Point mutations in a minibinder directed at Acinetobacter GrlR

Target, the negative regulator GrlR from Acinetobacter: MKDGIYLLIFKSEEKDFGIGVLVVDDSKANGGDITYSYNGIIEENRLVLSLNKHNINIHSLFGDFGLLKINLSFHEDNQGYILHGNIENLQSVPLLVHAKLIGKVE

Starting binder, 90 residues: MARRRRRFRFSFRAARLLIYAAIRLQDALIRRFMDSDDDEELEEFVEDMLEEFEPYFPRRERRVVRRLFRAQLDAFREFKEELRERRRRR

In silico complex, binder last:
């Protein structure tokens, strides 16, 4: 996954619209959306993210913000990357994410 | 040297601020404009937020910040249009 700044568009089956941002630099990934912050690494064609709920919210039912992990396989398309995967403990819930390259730092 | 040197690449500080700014914009769009049809007010709001955040970035990074805000706006508009289409057809 090339270094850069990406807009993430989360696609679920029906409508859940989600937008996040991801900054990729030197195989490290950092980002967030209105619900979670993202921290992770890139290994070959996989993006491994840890998701943490924002501190501003009241504690979640799960309680452990650093335990949610997502493994995403990705491939390049014309406008960035398409990422597929699931949450490690919720194997039956697939994620599809489009990462649109917004810009690079030069 | 394969790694990090102190150059004008997107700094870690700038990356954190960019992420924060993007989240603030997305939150505001959803809370204030999901049910609005006033596209001119939406455009003005996004531009106002961009002007609020741009001074905190080095000049060379401001173009990327602007592009990100614009991409968020475009995605938000597409989402609103998709919802409108669903209501008309099913």
């Amino acid at each position: 996954m090339k270094d850069g700044i990406y807009l993430l568009i989360f696609k679920s089956e029906e409508k859940d619209f989600g937008i996040g941002v991801l900054v990729v630099d030197d195989s490290k990934a950092n980002g967030g959306d209105i619900t979670y912050s993202y921290n992770g690494i890139i290994e070959e064609n996989r993006l491994v993210l840890s998701l943490n709920k924002h501190n501003i919210n009241i504690h979640s039912l799960f309680g452990d913000f650093g335990l949610l992990k997502i493994n995403l396989s990705f491939h390049e398309d014309n406008q960035g990357y398409i990422l597929h995967g699931n949450i490690e403990n919720l194997q039956s819930v697939p994620l599809l994410v489009h990462a649109k390259l917004i810009g690079k730092v030069e | 040297m394969a790694r990090r040197r102190r150059r004008f690449r997107f700094s870690f500080r700038a990356a954190r601020l960019l992420i924060y700014a993007a989240i603030r914009l997305q939150d505001a769009l959803i809370r204030r404009f999901m049910d609005s049809d006033d596209d001119e007010e939406l455009e003005e709001f996004v531009e106002d937020m961009l002007e609020e955040f741009e001074p905190y970035f080095p000049r060379r990074e401001r173009r990327v910040v602007r592009r990100l805000f614009r991409a968020q706006l475009d995605a938000f508009r597409e989402f609103k249009e998709e919802l409108r289409e669903r209501r008309r057809r099913r």

The site was a largely hydrophobic strand surface that included target I5, L7, I19, G20, V21, V23 and I102, bordered by loops bearing target K15, D16, F17, I34 and V105. The starting binder covered it with helices 1 and 3 and an N-terminal loop. All structures described here, like every gain, loss and neutral effect, were computational estimates rather than measurements.

Each design was made from, and compared with, the best design so far, termed the reference. Mutations always refer to the binder, and target residues are labelled as such.

(1) I19->F was made in helix 1 of the starting binder, where the isoleucine lay against target V21, V23, N30 and G31. The design was predicted to bind far more weakly and was discarded. It could not be placed reliably on the target, so no new contacts could be assigned. A rigid phenyl ring was probably too bulky for a position so close to the strands.

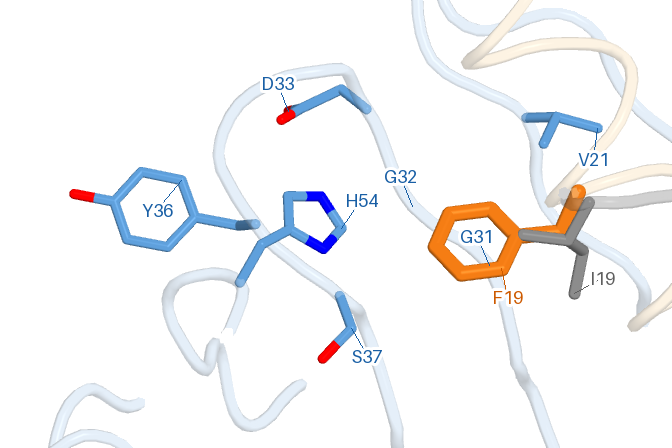
I19->F overlaid on the reference pose, with the old side chain in gray, the new one in orange and target residues, including V21, G31, G32 and D33, in blue. Throughout, dashed lines are the polar contacts of just the one model drawn; the discussion ignores those that don't recur across predictions.

(2) L18->D + R67->F altered both contacting helices. L18 in helix 1 had touched target I5, while R67 in helix 3 had rested on target I102 and hydrogen-bonded to its backbone. A large predicted loss followed, and the pair was dropped. No dependable binding mode emerged. Placing a carboxylate against a hydrophobic side chain and removing a hydrogen-bond donor could each have been costly, but their effects were not separated.

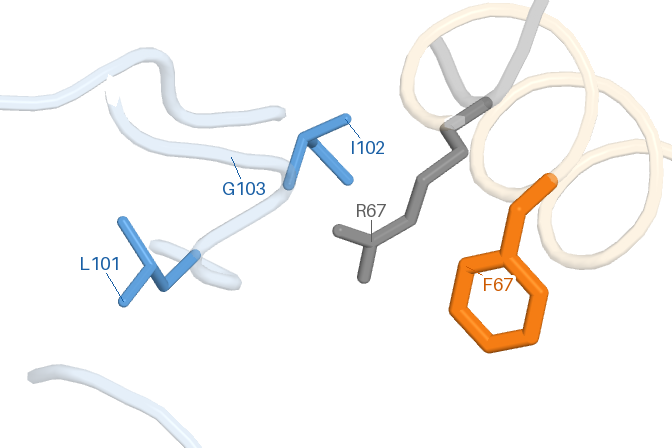
R67->F superimposed on the reference pose beside target L101, I102 and G103.

(3) I23->H + R60->V replaced a helix 1 isoleucine that covered target G32, D33 and I34, and a helix 3 arginine that hydrogen-bonded to the backbone of target E106. The combination was computed to be unfavorable and was not kept. H23 retained only target I34, and V60 made no lasting contact. The binder also shifted: its L18 moved from target I5 to V21, and its I19 left target V23 and G31 for G32 and D33. Either the more polar imidazole or the missing hydrogen bond may have let the helices slide.

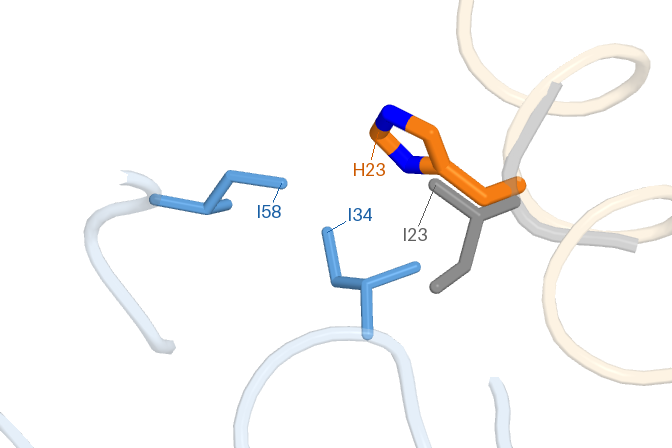
I23->H near target I34 and I58, with the reference binder superimposed on the new pose.

(4) R9->H + I19->V changed a loop residue lying on target V105 and the helix 1 residue seated on target V21, V23, N30 and G31. The mutations were predicted to impair binding severely, and the reference stood. H9 only grazed target V105, which binder F8 now contacted, and V19 reached just target V21 and G32. Along helix 1, A22 lost target V21, I23 lost target G32 and Q26 lost target I34. Together with design 1, this suggested that position 19 needed a side chain close to isoleucine in size, although R9->H may have contributed.

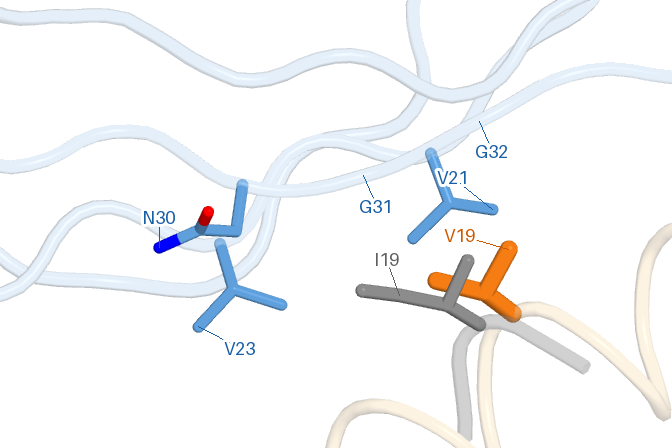
I19->V with target V21, V23, N30, G31 and G32.

(5) D27->F + I30->L involved two helix 1 residues that each lightly brushed target I34. This design was predicted to bind much worse, and neither mutation was retained. Its placement on the target was uncertain, so contacts offered no explanation.

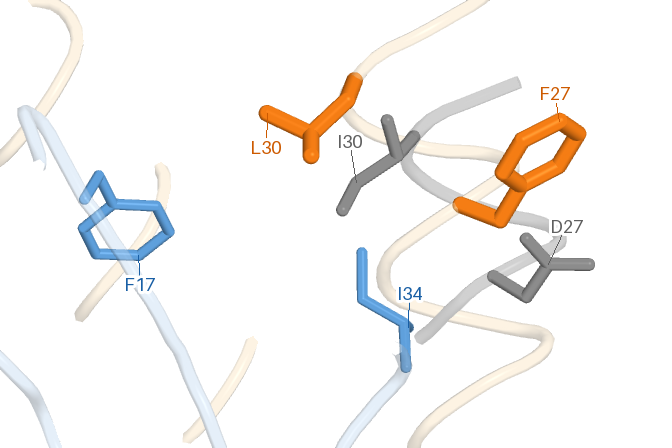
D27->F + I30->L with target F17 and I34.

(6) F79->Y + R86->K made two conservative exchanges in helix 3. F79 had leaned on target F17, and R86 had lain along target K15 while hydrogen-bonding to the backbone of target E14. The result was a predicted loss, leaving the reference unchanged. Y79 contacted target D16 and F17, and binder F76 also reached target F17, but K86 lost the hydrogen bond and scarcely met target K15. The shorter reach of lysine or the cost of partly burying a hydroxyl may have outweighed the added packing.

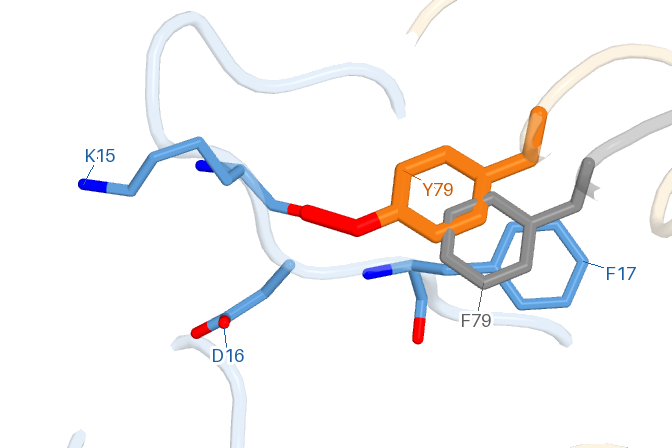
F79->Y with target K15, D16 and F17.

(7) F79->M, made alone, replaced the same helix 3 ring that rested on target F17. The design was predicted to bind better and became the reference. M79 made only light contact with target F17 and I19, so more extensive packing did not account for the gain. A flexible, nonpolar side chain may have fitted beside this target loop more easily than an aromatic ring.

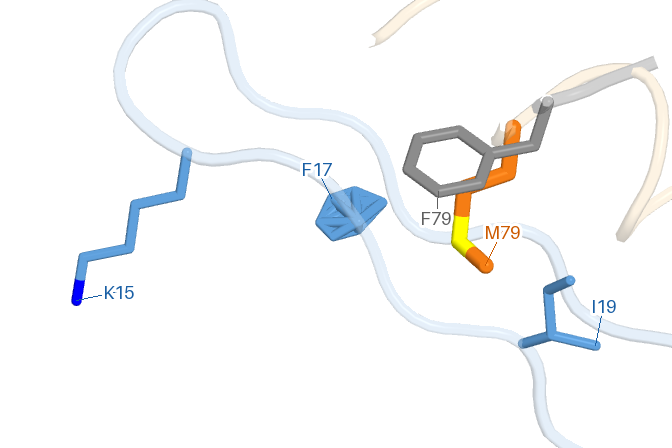
F79->M with target K15, F17 and I19.

(8) L68->S was introduced in helix 3, where the leucine sat against target V21 and I102. It was computed to be strongly unfavorable and was rejected. No reliable arrangement of the complex was obtained. The small, polar serine probably left uncovered a hydrophobic patch that leucine had filled.

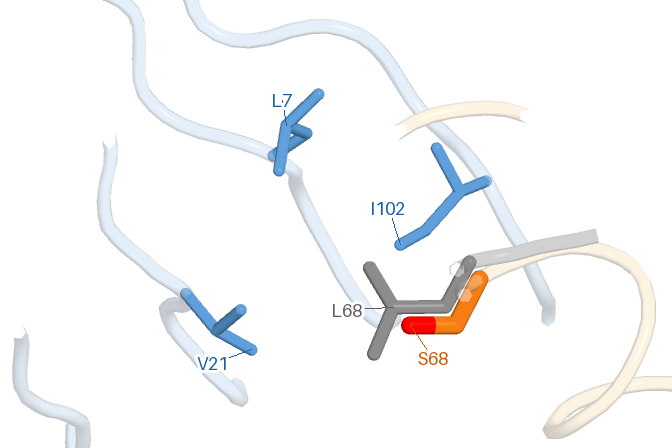
L68->S with target L7, V21 and I102.

(9) A15->Q + A22->F enlarged two helix 1 alanines, of which A15 had only skimmed target V23 and A22 had contacted target V21. The pair was predicted to improve binding and was carried forward with M79 as the new reference. Q15 lay on target V23 and hydrogen-bonded to target D25, while F22 spread across target L7, I19, G20 and V21. Binder Q26 gained a hydrogen bond to the backbone of target I34 but stopped packing against target I19. Binder E82 reached target F17, and binder F10 left target V105. Because glycine has no side chain, target G20 plausibly left a hollow that the ring could fill, though the gain could not be assigned to either mutation alone.

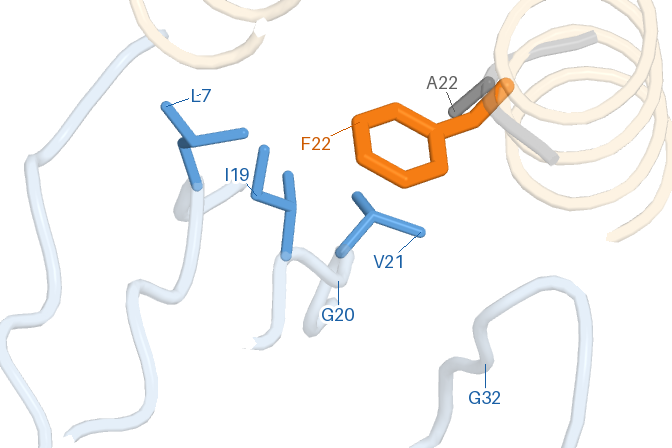
A22->F with target L7, I19, G20, V21 and G32.

(10) R62->Q changed a helix 3 residue that had no persistent contact with the target. Predicted binding was essentially unchanged, and the reference was kept. Q62 likewise stayed clear of the target, which probably explained why the charge mattered little.

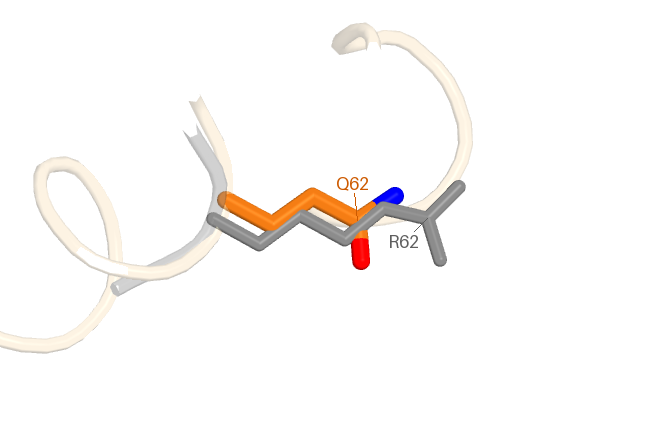
R62->Q, with no target residue near enough to be shown.

(11) L68->P replaced the helix 3 leucine, which in the current reference touched target I5, V21 and I102. The predicted loss was large, and leucine was retained. P68 held only target I102. Binder F10 gained target V23 and binder A71 gained target I102, whereas binder A75 lost target I19. As with serine, the likely cost was poorer coverage of the hydrophobic patch. Proline, which lacks a backbone amide hydrogen, may also have distorted the helix.

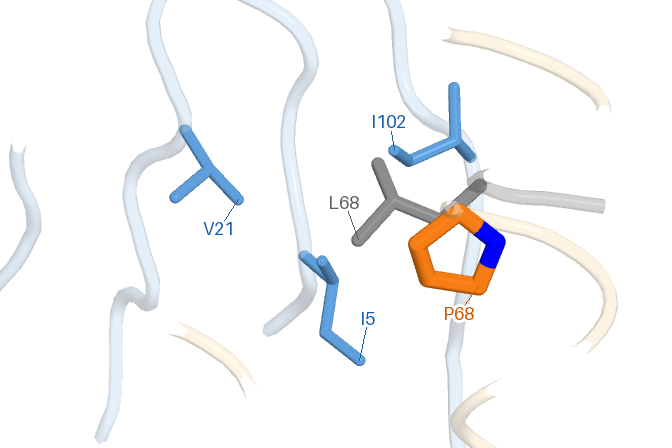
L68->P with target I5, V21 and I102.

(12) D27->I exchanged the helix 1 aspartate at the fringe of target I34. The design was predicted to bind more weakly and was set aside. I27 packed against target I34 and I56, but binder I23 lost target I34 and met target H54 instead. Binder Q26 also lost the hydrogen bonds it made in the reference to the backbone of target I19 and I34. The new hydrophobic contact seemed to displace more valuable neighboring interactions, which might also have happened with F27 in design 5.

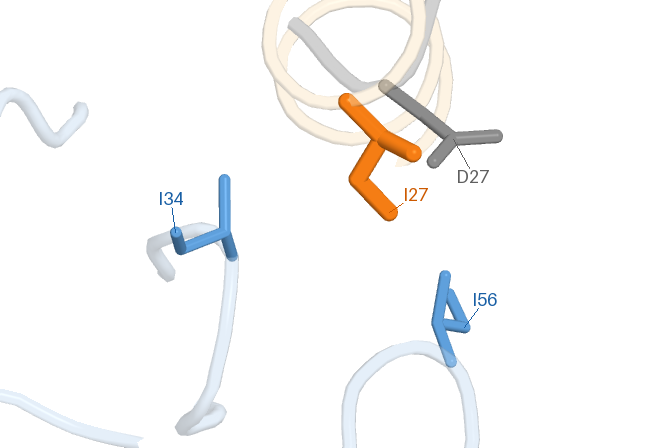
D27->I with target I34 and I56.

(13) F8->V + Q26->Y combined a loop mutation with one in helix 1. F8 had been in marginal contact with target V105, and Q26 had lain against target I34 while hydrogen-bonding to the backbone of target I19 and I34. Binding was predicted to be far worse, and the pair was not adopted. V8 remained marginal at target V105, but the binder took up a different pose, with Y26 on target L7 and I102. Tyrosine could not reproduce the bonding geometry of the glutamine amide, which made it the likelier cause, although it was not tested alone.

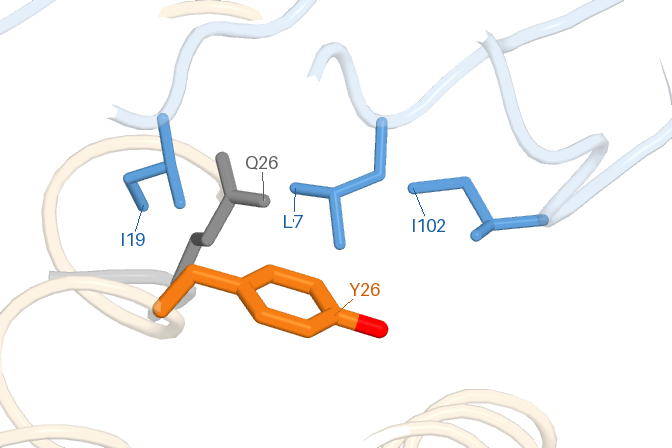
Q26->Y near target L7, I19 and I102, with the reference binder overlaid on the new pose.

(14) R9->G + K80->A removed two basic side chains. R9 in the loop had only brushed target V105 and E106, and K80 in helix 3 had made no stable contact. The computed effect was about neutral, so the reference stayed. G9 remained loosely beside the same target residues, A80 was still off the interface, and binder E82 lost its contact with target F17. Neither basic side chain appeared to contribute much.

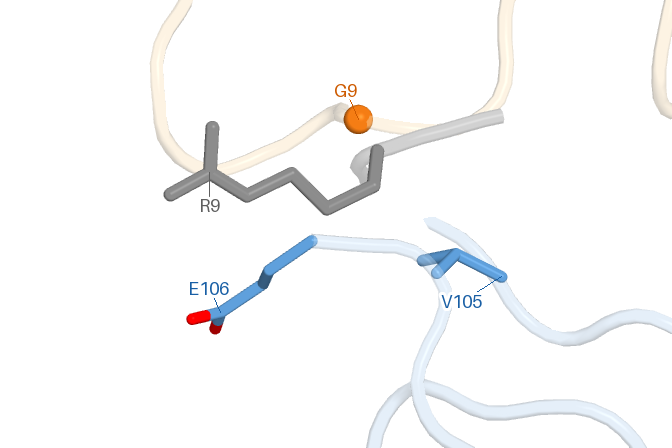
R9->G with target V105 and E106.

(15) E82->F + R86->M made the end of helix 3 more hydrophobic. E82 had touched target F17, while R86 had formed a salt bridge with target D16 and a hydrogen bond to the backbone of target K15. The design was predicted to bind about as well as the reference and did not replace it. F82 lay across target E14, K15 and F17, whereas M86 only just reached target E14. Added packing may have offset the lost polar bonds, or this edge of the site may have mattered little.

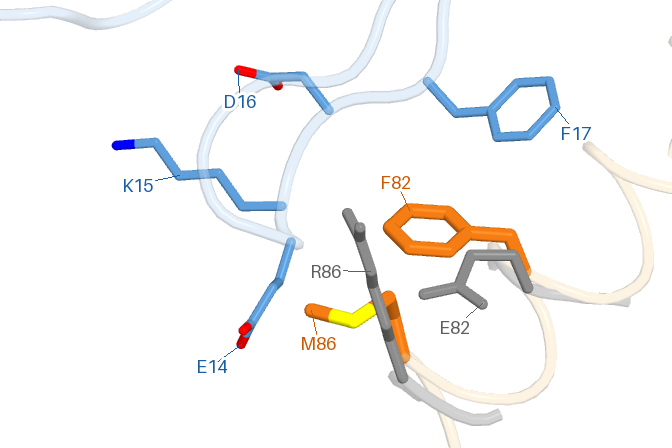
E82->F + R86->M with target E14, K15, D16 and F17.

(16) R6->M + F22->Y altered a loop arginine that grazed target V105 and E106, and the helix 1 ring that covered target L7, I19, G20 and V21. The mutations were predicted to impair binding and were discarded. M6 had no persistent contact, and Y22 kept target L7, G20 and V21 but lost target I19. A hydroxyl was probably ill suited to this nonpolar hollow, though an effect of R6->M could not be excluded.

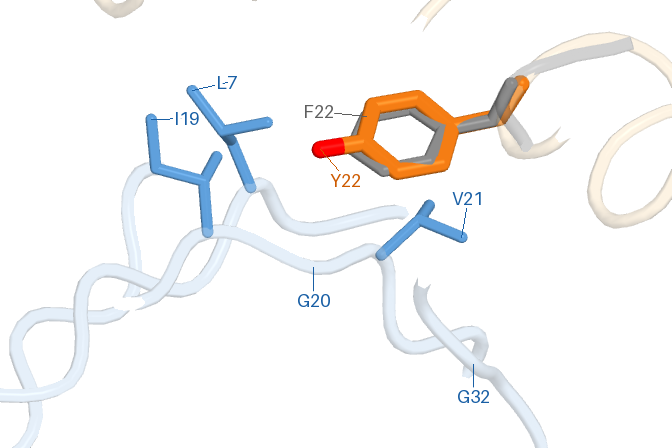
F22->Y with target L7, I19, G20, V21 and G32.

The best overall was design 9, which carried A15->Q + A22->F + F79->M. It was predicted to bind far more tightly than the starting binder, and its interface was modelled with confidence.

Final binder: MARRRRRFRFSFRAQRLLIYAFIRLQDALIRRFMDSDDDEELEEFVEDMLEEFEPYFPRRERRVVRRLFRAQLDAFREMKEELRERRRRR

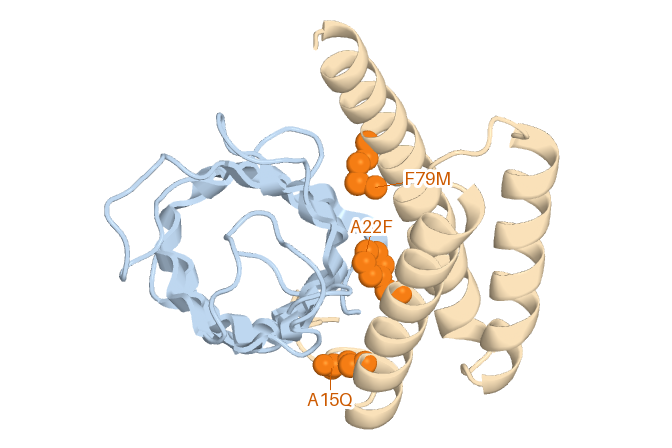
The final complex, with the target in pale blue, the binder in pale orange and the side chains changed from the start as orange spheres.

Taken together, the predictions favored a closely fitted hydrophobic center on the GrlR strands. In helix 1, this meant isoleucine at position 19 over target V21 and V23, phenylalanine at 22 over target G20 and its neighbors, and isoleucine at 23 against target G32 to I34. In helix 3, it meant leucine at 68 on target I5, V21 and I102, and a flexible methionine at 79 beside target F17 and I19. Polar bonds surrounded this center: binder Q15 to target D25, binder Q26 to the backbone of target I19 and I34, and binder R67 to the backbone of target I102. Support for positions 15, 22, 23, 26 and 67 came from modelled contacts and paired mutations, and was therefore less direct.

Binder positions 9, 62 and 80 tolerated change in at least one design, as did 82 and 86 when exchanged together. The predictions disfavored designs that enlarged or shortened binder I19, put serine or proline at 68, added polarity at 18, 22 or 23, or disturbed the hydrogen bonds of Q26, whether by replacing it or by placing a bulky hydrophobic residue at 27.